Side-chain replacements in a minibinder against a Solanaceae PPR protein

The binder covers a patch of helix and loop near the C-terminal end of the target sequence, which comes from a PPR protein of the Solanaceae. Hydrophobic side chains make up much of this surface, with threonines, charged residues and exposed loop backbone among them. The binder is a helical protein of 94 residues. All structures and outcomes here come from computation, with no experimental measurement behind them.

Target sequence: MSLFNKLERKTEFIDITSYNIIINGLCKNGELDKAHAIFQKLSSMGLLPDVRTYTTMITGFCLQGLLDEAKDMLRKMEGDNCLPNNVTYNVIVQGYLRCRKLNEMVTFMNEMTGKGFSFDATTTKLLVKEISENPSILEMIPELHTEKKK

Starting binder sequence: SPEEREAARAKLLAEIIAALREPKLPKAIAFELFRTARKVAKRSKLRDFVEKVLDELLEDVLARHDSSPIKNSPESKRKIAAEKKAFQEKLARE

Predicted structure:
Amino acid sequence: MSLFNKLERKTEFIDITSYNIIINGLCKNGELDKAHAIFQKLSSMGLLPDVRTYTTMITGFCLQGLLDEAKDMLRKMEGDNCLPNNVTYNVIVQGYLRCRKLNEMVTFMNEMTGKGFSFDATTTKLLVKEISENPSILEMIPELHTEKKK
Amino acid sequence: SPEEREAARAKLLAEIIAALREPKLPKAIAFELFRTARKVAKRSKLRDFVEKVLDELLEDVLARHDSSPIKNSPESKRKIAAEKKAFQEKLARE
């Protein structure tokens, strides 16, 4: 009874930053199901996921090749009024590049460019490797134009 | 090691340069590649050589995507020079 109460009080002090660390560790250890279960319970713990929480889950899905789940998480964060940032988009584009899902990757490239985001070094390295190995993919990537004025 | 990091930088720079020579490379992708290449080159022993190559490639990329009805016109050349200058100034601020 007393030990159980002490453990409950300790978990009451665990904030979203601490859960982000736990979720990230589980994802990197290949324990995605456990990370996802914690993520789903955050609201019942009185905690709101932040951009880092969603981006960590997206990374976990991408590492397992679960691209549909990664996409669903991206749309969930938008629906929860948590806007994806440049890191979020680079992570999901890298996931699609690693899985050679180039047609679907173009969708995220268009969104990314339209929001003024840019590739990081890791995304660039993956893309130039794919171009070197299969130059014909350039015919599948549409011209990226973002028209910001009328 | 420092030697391994320099070798990795040189390899990435060579790969970026090769990609920038692809004739069907979209302009927005080319600009992202230029941004990365200049960042990597800044830390490389090959900086001066790479920056010269990138300067020439930027003109070539902009010329490939020039929509002017008359190629190499004075207006087309002025537009390309202005766009090159604007992009280089943006990179210098980053």

In the starting design, the binder's first helix rests L12, E15, I16 and A19 against target T124, K125, V128 and I131. The following loop brings E22, K24 and P26 to target L138, E139 and I141. The second helix contributes A28, I29, E32, L33 and T36, the last hydrogen-bonding to target T124. Each variant is made from, and compared with, the best design so far, called the working design. Replacements always refer to the binder.

The first variant combines R21G, A28L and A41G, and it scores below the starting design. Only A28 has a steady contact beforehand, with target L144. Leucine may be too bulky there, and the glycines may destabilize their helices, but the variant has no reliable pose from which to judge.

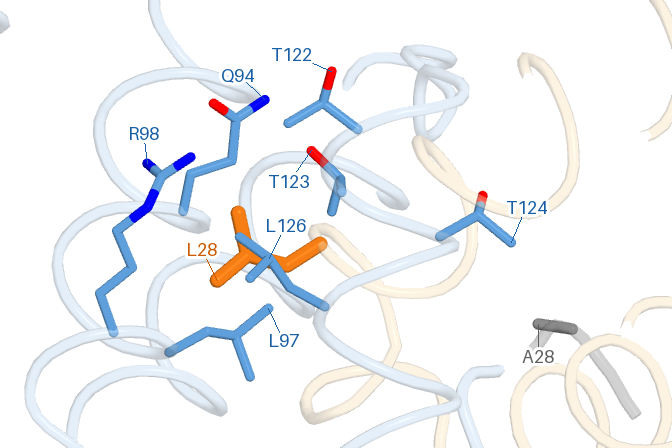
A28L superimposed on the earlier pose, with the old side chain in gray, the new one in orange and target residues including L97, R98 and T123 in blue. Dashes in these pictures mark polar contacts in a single prediction; only those that persist from model to model count as bonds in the text.

With A19L, P26H and E32Y, predicted binding is reduced. The original A19 lies against target V128 and I131, P26 meets target I141, and E32 hydrogen-bonds to the backbone of target F119. All three replacements add bulk at existing contacts, so crowding is plausible, although the new arrangement is uncertain.

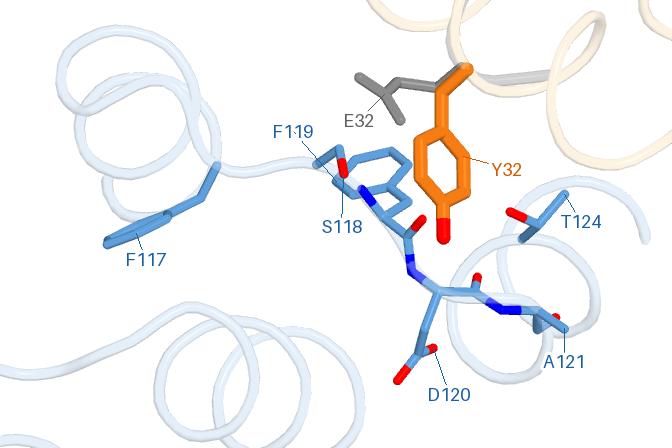
E32Y overlaid on the earlier pose, with target F117 to A121 and T124.

L33A, made alone in the second helix, is predicted to bind more weakly. The leucine rests on target T124 and V128, and without it the binder cannot be placed with confidence. Alanine is probably too short to cover this part of the target helix.

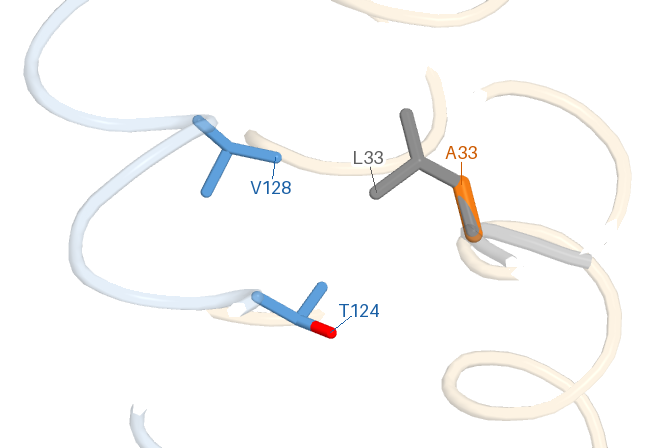
L33A on the earlier pose, beside target T124 and V128.

The variant carrying K24I, P26Y and K27Y scores below the working design. It gives up the lysine that forms a salt bridge with target E139 and the proline that touches target I141, while K27 has no steady partner. No dependable pose emerges. The lost charge pair or a less constrained loop could each contribute.

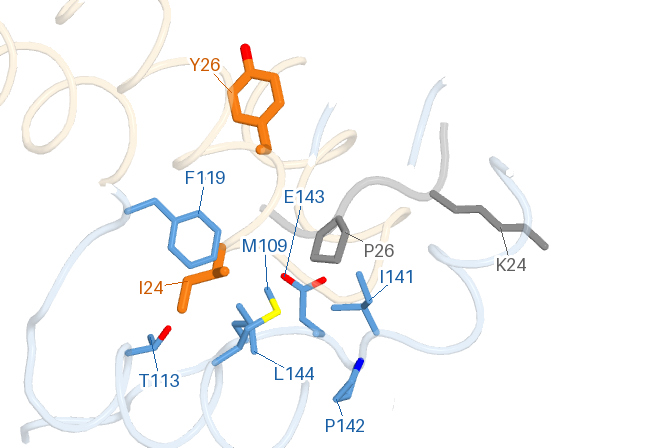
K24I and P26Y superimposed on the earlier pose, with target residues including F119 and I141 to L144.

Predicted binding is reduced by the loop replacement L25E. The leucine only grazes target I131 and L138, so lost contact explains little, and the glutamate's position is unresolved. A charge may be unwelcome beside these hydrophobic residues, or leucine may help shape the binder's own loop.

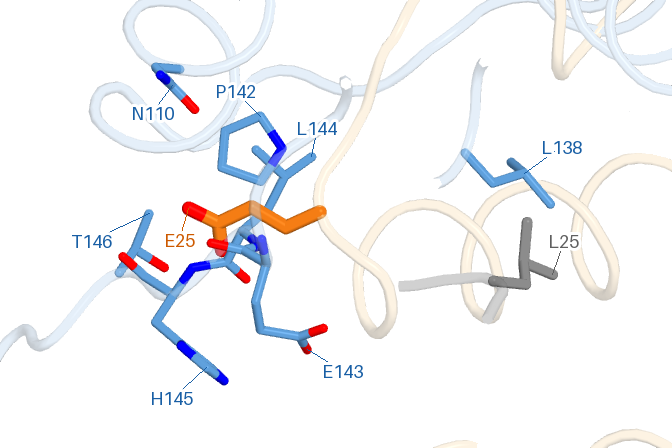
L25E laid over the earlier pose, with target residues including L138, P142 and E143.

E22D, K24A and L25F together give weaker predicted binding. Aspartate shortens the side chain that leans on target L138, alanine cannot keep the salt bridge to target E139, and phenylalanine enlarges a residue near target I131. The modelled complex is too uncertain to separate these effects.

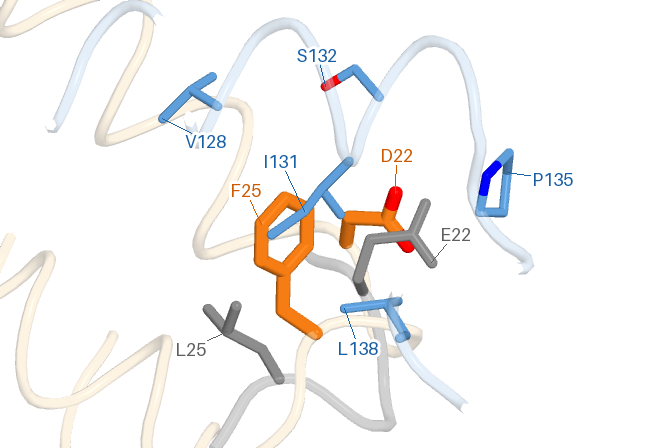
E22D and L25F with target V128, I131, S132, P135 and L138.

R35K leaves predicted binding essentially unchanged. Both side chains are positive, and both merely brush target S118 from the second helix, as suits a conservative change at the interface edge. The working design keeps its arginine.

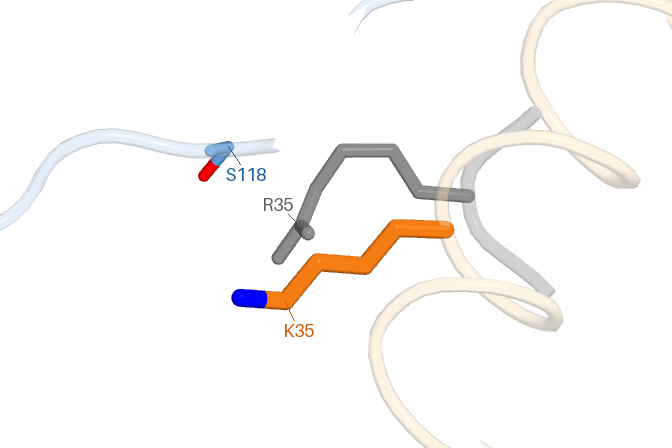
R35K beside target S118.

A variant with P26S, I29L and E32Q scores below the working design. Before the change, P26 contacts target I141, I29 sits among target M109, F119 and L127, and E32 lies along target S118 and F119. Afterwards no pose is trustworthy. Serine may loosen the loop, or leucine's different branching may fit less well, but neither is tested alone.

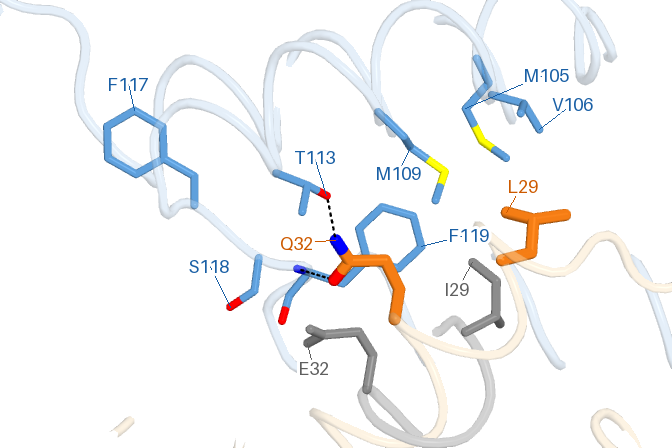
I29L and E32Q with target residues including M109, S118 and F119.

E15A, in the first helix, scores far above the starting design and becomes the working design. Alanine touches target V128, as glutamate does, and the differences appear elsewhere. Binder I29 gains target M105 and binder L33 gains target L127, while binder A19 loses target V128. A small, neutral, helix-favoring residue may let this binder settle differently against the hydrophobic surface, though the contact at position 15 does not itself explain the gain.

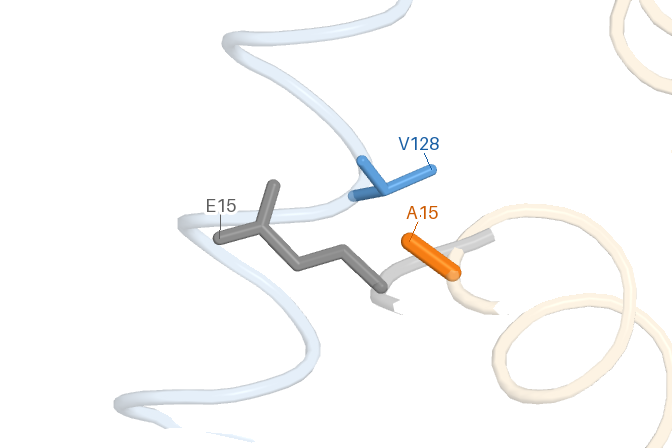
E15A beside target V128.

When L12F, E22R and I29L are added, predicted binding is greatly reduced. In the working design, L12 meets target K125, E22 lies against target I131 and L138, and I29 nestles among target M105, V106, M109 and L127. The new contacts cannot be assigned. I29L has now appeared in two lower-scoring variants, which suggests a preference for isoleucine, but the charge reversal at position 22 could also be responsible.

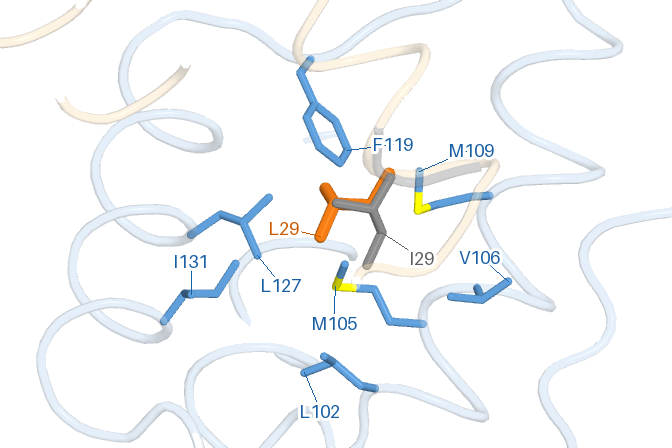
I29L on the earlier pose, among target residues including M105, V106, M109 and L127.

The combination of L25R, A28L and E32F scores far below the working design. L25 and A28 make only glancing contacts at this stage, whereas E32 touches target M109, S118 and F119 and bonds to the F119 backbone. A phenylalanine side chain cannot form that hydrogen bond, and arginine again puts a charge at position 25. Without a credible pose, both remain possible causes.

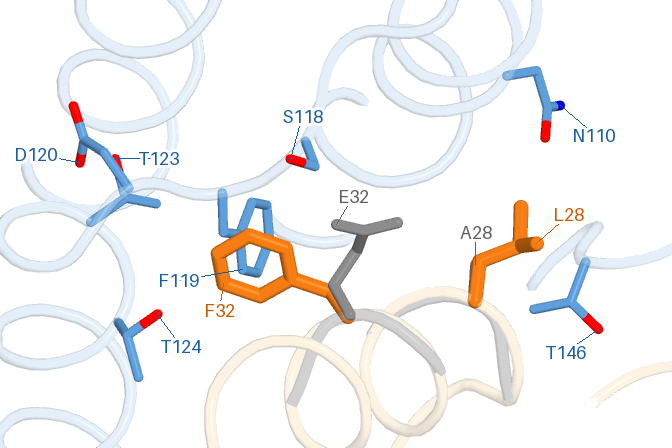
E32F and A28L overlaid on the earlier pose, with target residues including N110, S118 and F119.

E22P alone is predicted to bind much more weakly. The glutamate lies against target I131 and L138, presumably through the carbon portion of its side chain. Proline has less reach, lacks a backbone NH and restricts the chain where the first helix gives way to the loop. It may distort this turn, although the resulting placement is unclear.

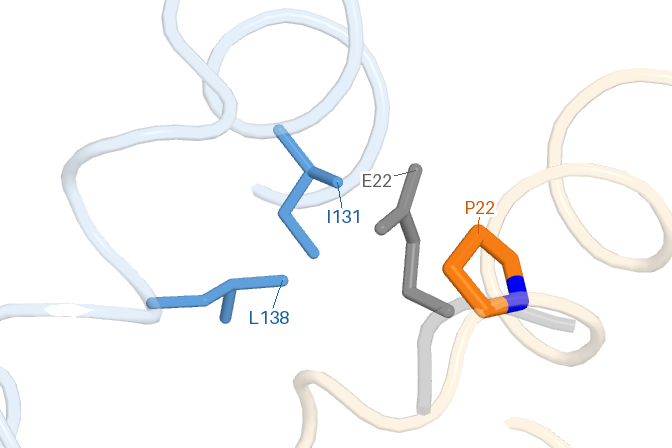
E22P superimposed on the earlier pose, beside target I131 and L138.

With A28S, E32Q and R43S, predicted binding falls sharply. Locally little changes: S28 only skims target M109 and E143, Q32 keeps the bond to the target F119 backbone while losing target M109, and position 43 has no steady contact either way. Elsewhere, binder I29 loses target M105, binder L33 trades target L127 for V128, and binder A19 regains target V128. This undoes the shifts that accompany E15A, which may account for the decline.

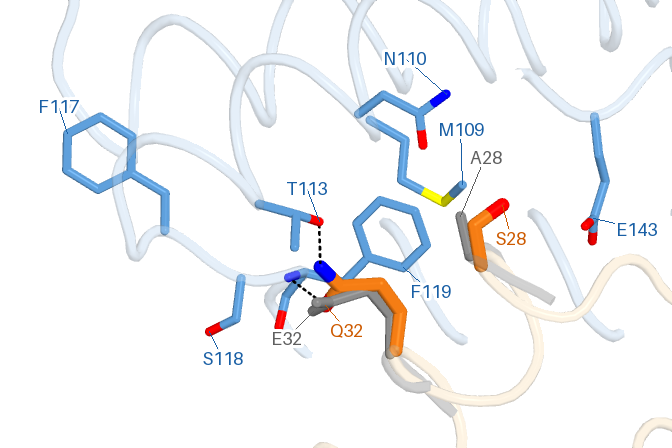
E32Q and A28S with target residues including M109, S118, F119 and E143.

K27L, I29V and K85E yield a variant that scores far below the working design. Neither K27 nor K85, in the fourth helix, steadily touches the target, whereas I29 occupies the hydrophobic patch around target M109 and L127. Valine is one carbon smaller and may fill it less well, but the pose is uncertain and the two charge changes may also matter.

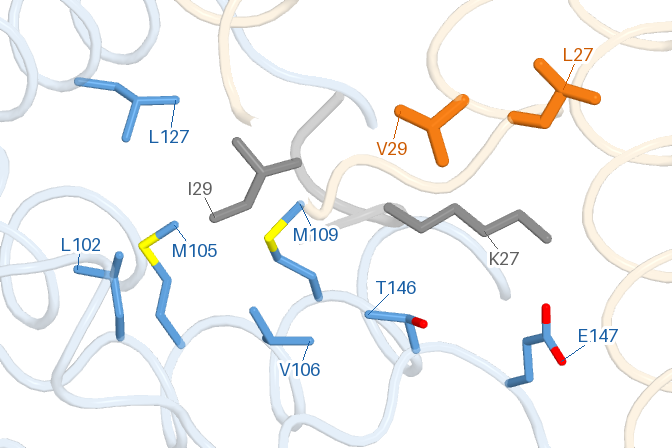
I29V and K27L on the earlier pose, with target residues including M105, M109, L127 and T146.

A15E, A28S and L33F yield a variant that scores far above the working design, and all three are carried forward. Where L33 touches only target L127, F33 spreads across target F119, T124, L127, V128 and I131, a broad and mostly hydrophobic surface suited to an aromatic ring. Where A28 hardly reaches the target, S28 hydrogen-bonds to target E143 through both backbone and side chain, bonds to the backbone of target L144 and rests against that residue.

The neighbors shift too. Binder A19, K24 and P26 gain target V128, L138 and P142 respectively, while binder I29 leaves target M105, V106 and M109. The restored E15 is only just in reach of target V128, so alanine at this position is evidently dispensable in the new setting. The ring and the hydrogen bonds are both plausible sources of the gain, but neither is isolated. Serine makes no such bonds in the earlier A28S variant, so its role appears to depend on the surrounding sequence.

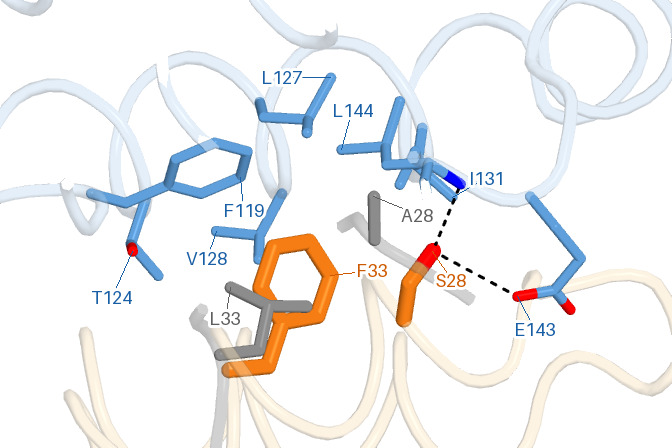
L33F and A28S with target F119, T124, L127, V128, I131, E143 and L144.

The loop replacements E22R, L25F and P26K greatly reduce predicted binding. Beforehand, E22 touches target L138, L25 lies at the fringe of target I131 and L138, and P26 fits against target I141, P142 and E143. The variant finds no convincing pose. Losing the proline ring may remove both a contact surface and the rigidity that positions the second helix.

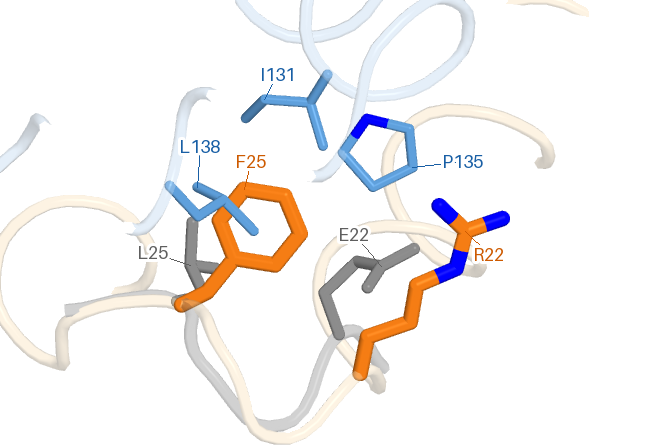
E22R and L25F laid over the earlier pose, with target I131, P135 and L138.

A variant bearing P26E, K27R and S28R is predicted to bind far more weakly. All three original residues engage target E143, P26 by close contact, K27 through a backbone hydrogen bond and S28 through backbone and hydroxyl. The new geometry is unknown, but glutamate may repel target E143, and arginine, despite its complementary charge, may be too long to stand in for serine.

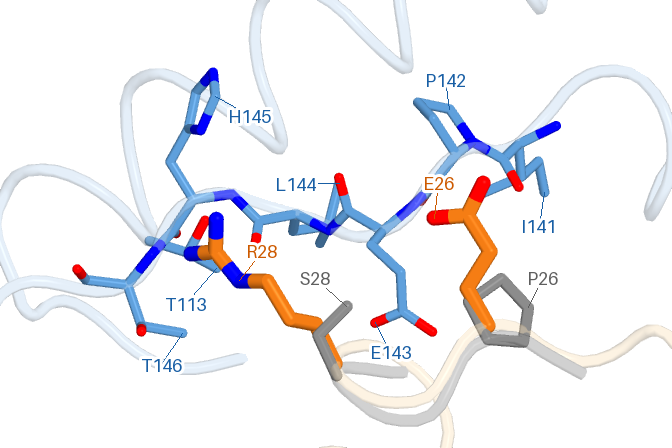
P26E and S28R on the earlier pose, with target T113 and I141 to T146.

With L12F, E32Q and R38K, predicted binding is improved, and the variant becomes the working design. F12 keeps leucine's contact with target K125 and adds target A121 and T124. Q32 preserves the contacts with target S118 and F119, including the backbone hydrogen bond, and position 38 still has no steady partner. The wider reach of F12 is the most visible explanation, though it cannot be credited alone. Both L12F and E32Q also occur in lower-scoring variants, a reminder that a combined result is no verdict on each replacement.

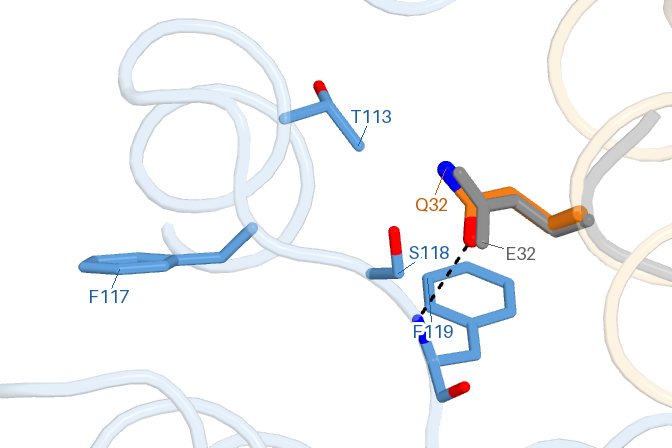
E32Q with target T113, F117, S118 and F119.

This last variant is the best overall and scores far above the starting design, from which it differs by L12F, A28S, E32Q, L33F and R38K. Its interface is predicted with confidence.

Final binder sequence: SPEEREAARAKFLAEIIAALREPKLPKSIAFQFFRTAKKVAKRSKLRDFVEKVLDELLEDVLARHDSSPIKNSPESKRKIAAEKKAFQEKLARE

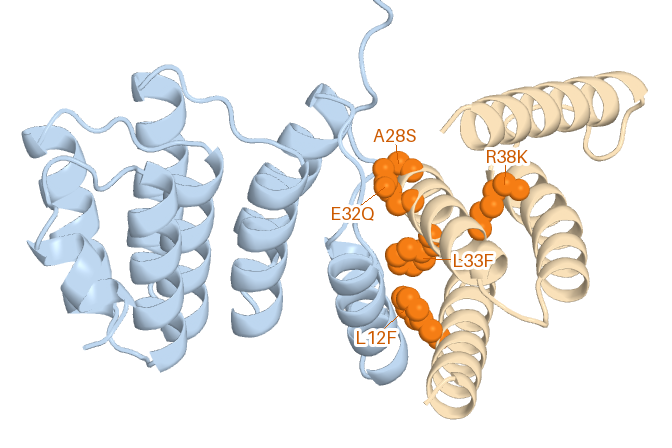
The whole final complex, with the target in pale blue, the binder in pale orange and side chains that differ from the start as orange spheres.

The predictions favor a binder that covers the target's hydrophobic surface broadly and hydrogen-bonds to the flanking loops. In the best combination, binder F33 spans target F119 and the helix face from T124 to I131, while binder F12 covers target A121, T124 and K125. Binder I16 and A19 add nonpolar contact, and I29 lies against target F119, I141 and L144. Around this core, the favored side chains are polar: a small hydroxyl at position 28 for target E143 and L144, glutamine or glutamate at 32 for the target F119 backbone, threonine at 36 for target T124, and lysine at 24 for target E139.

The predictions also favor keeping the binder's loop, with E22, L25 and P26 in place. Single replacements argue most directly against proline at 22, glutamate at 25 and alanine at 33, while alanine at 15 helps in one setting and is not required in another. Bulky residues at 28, aromatic residues at 32, leucine or valine at 29 and the loss of P26 are disfavored more tentatively, since each is tested only alongside other changes.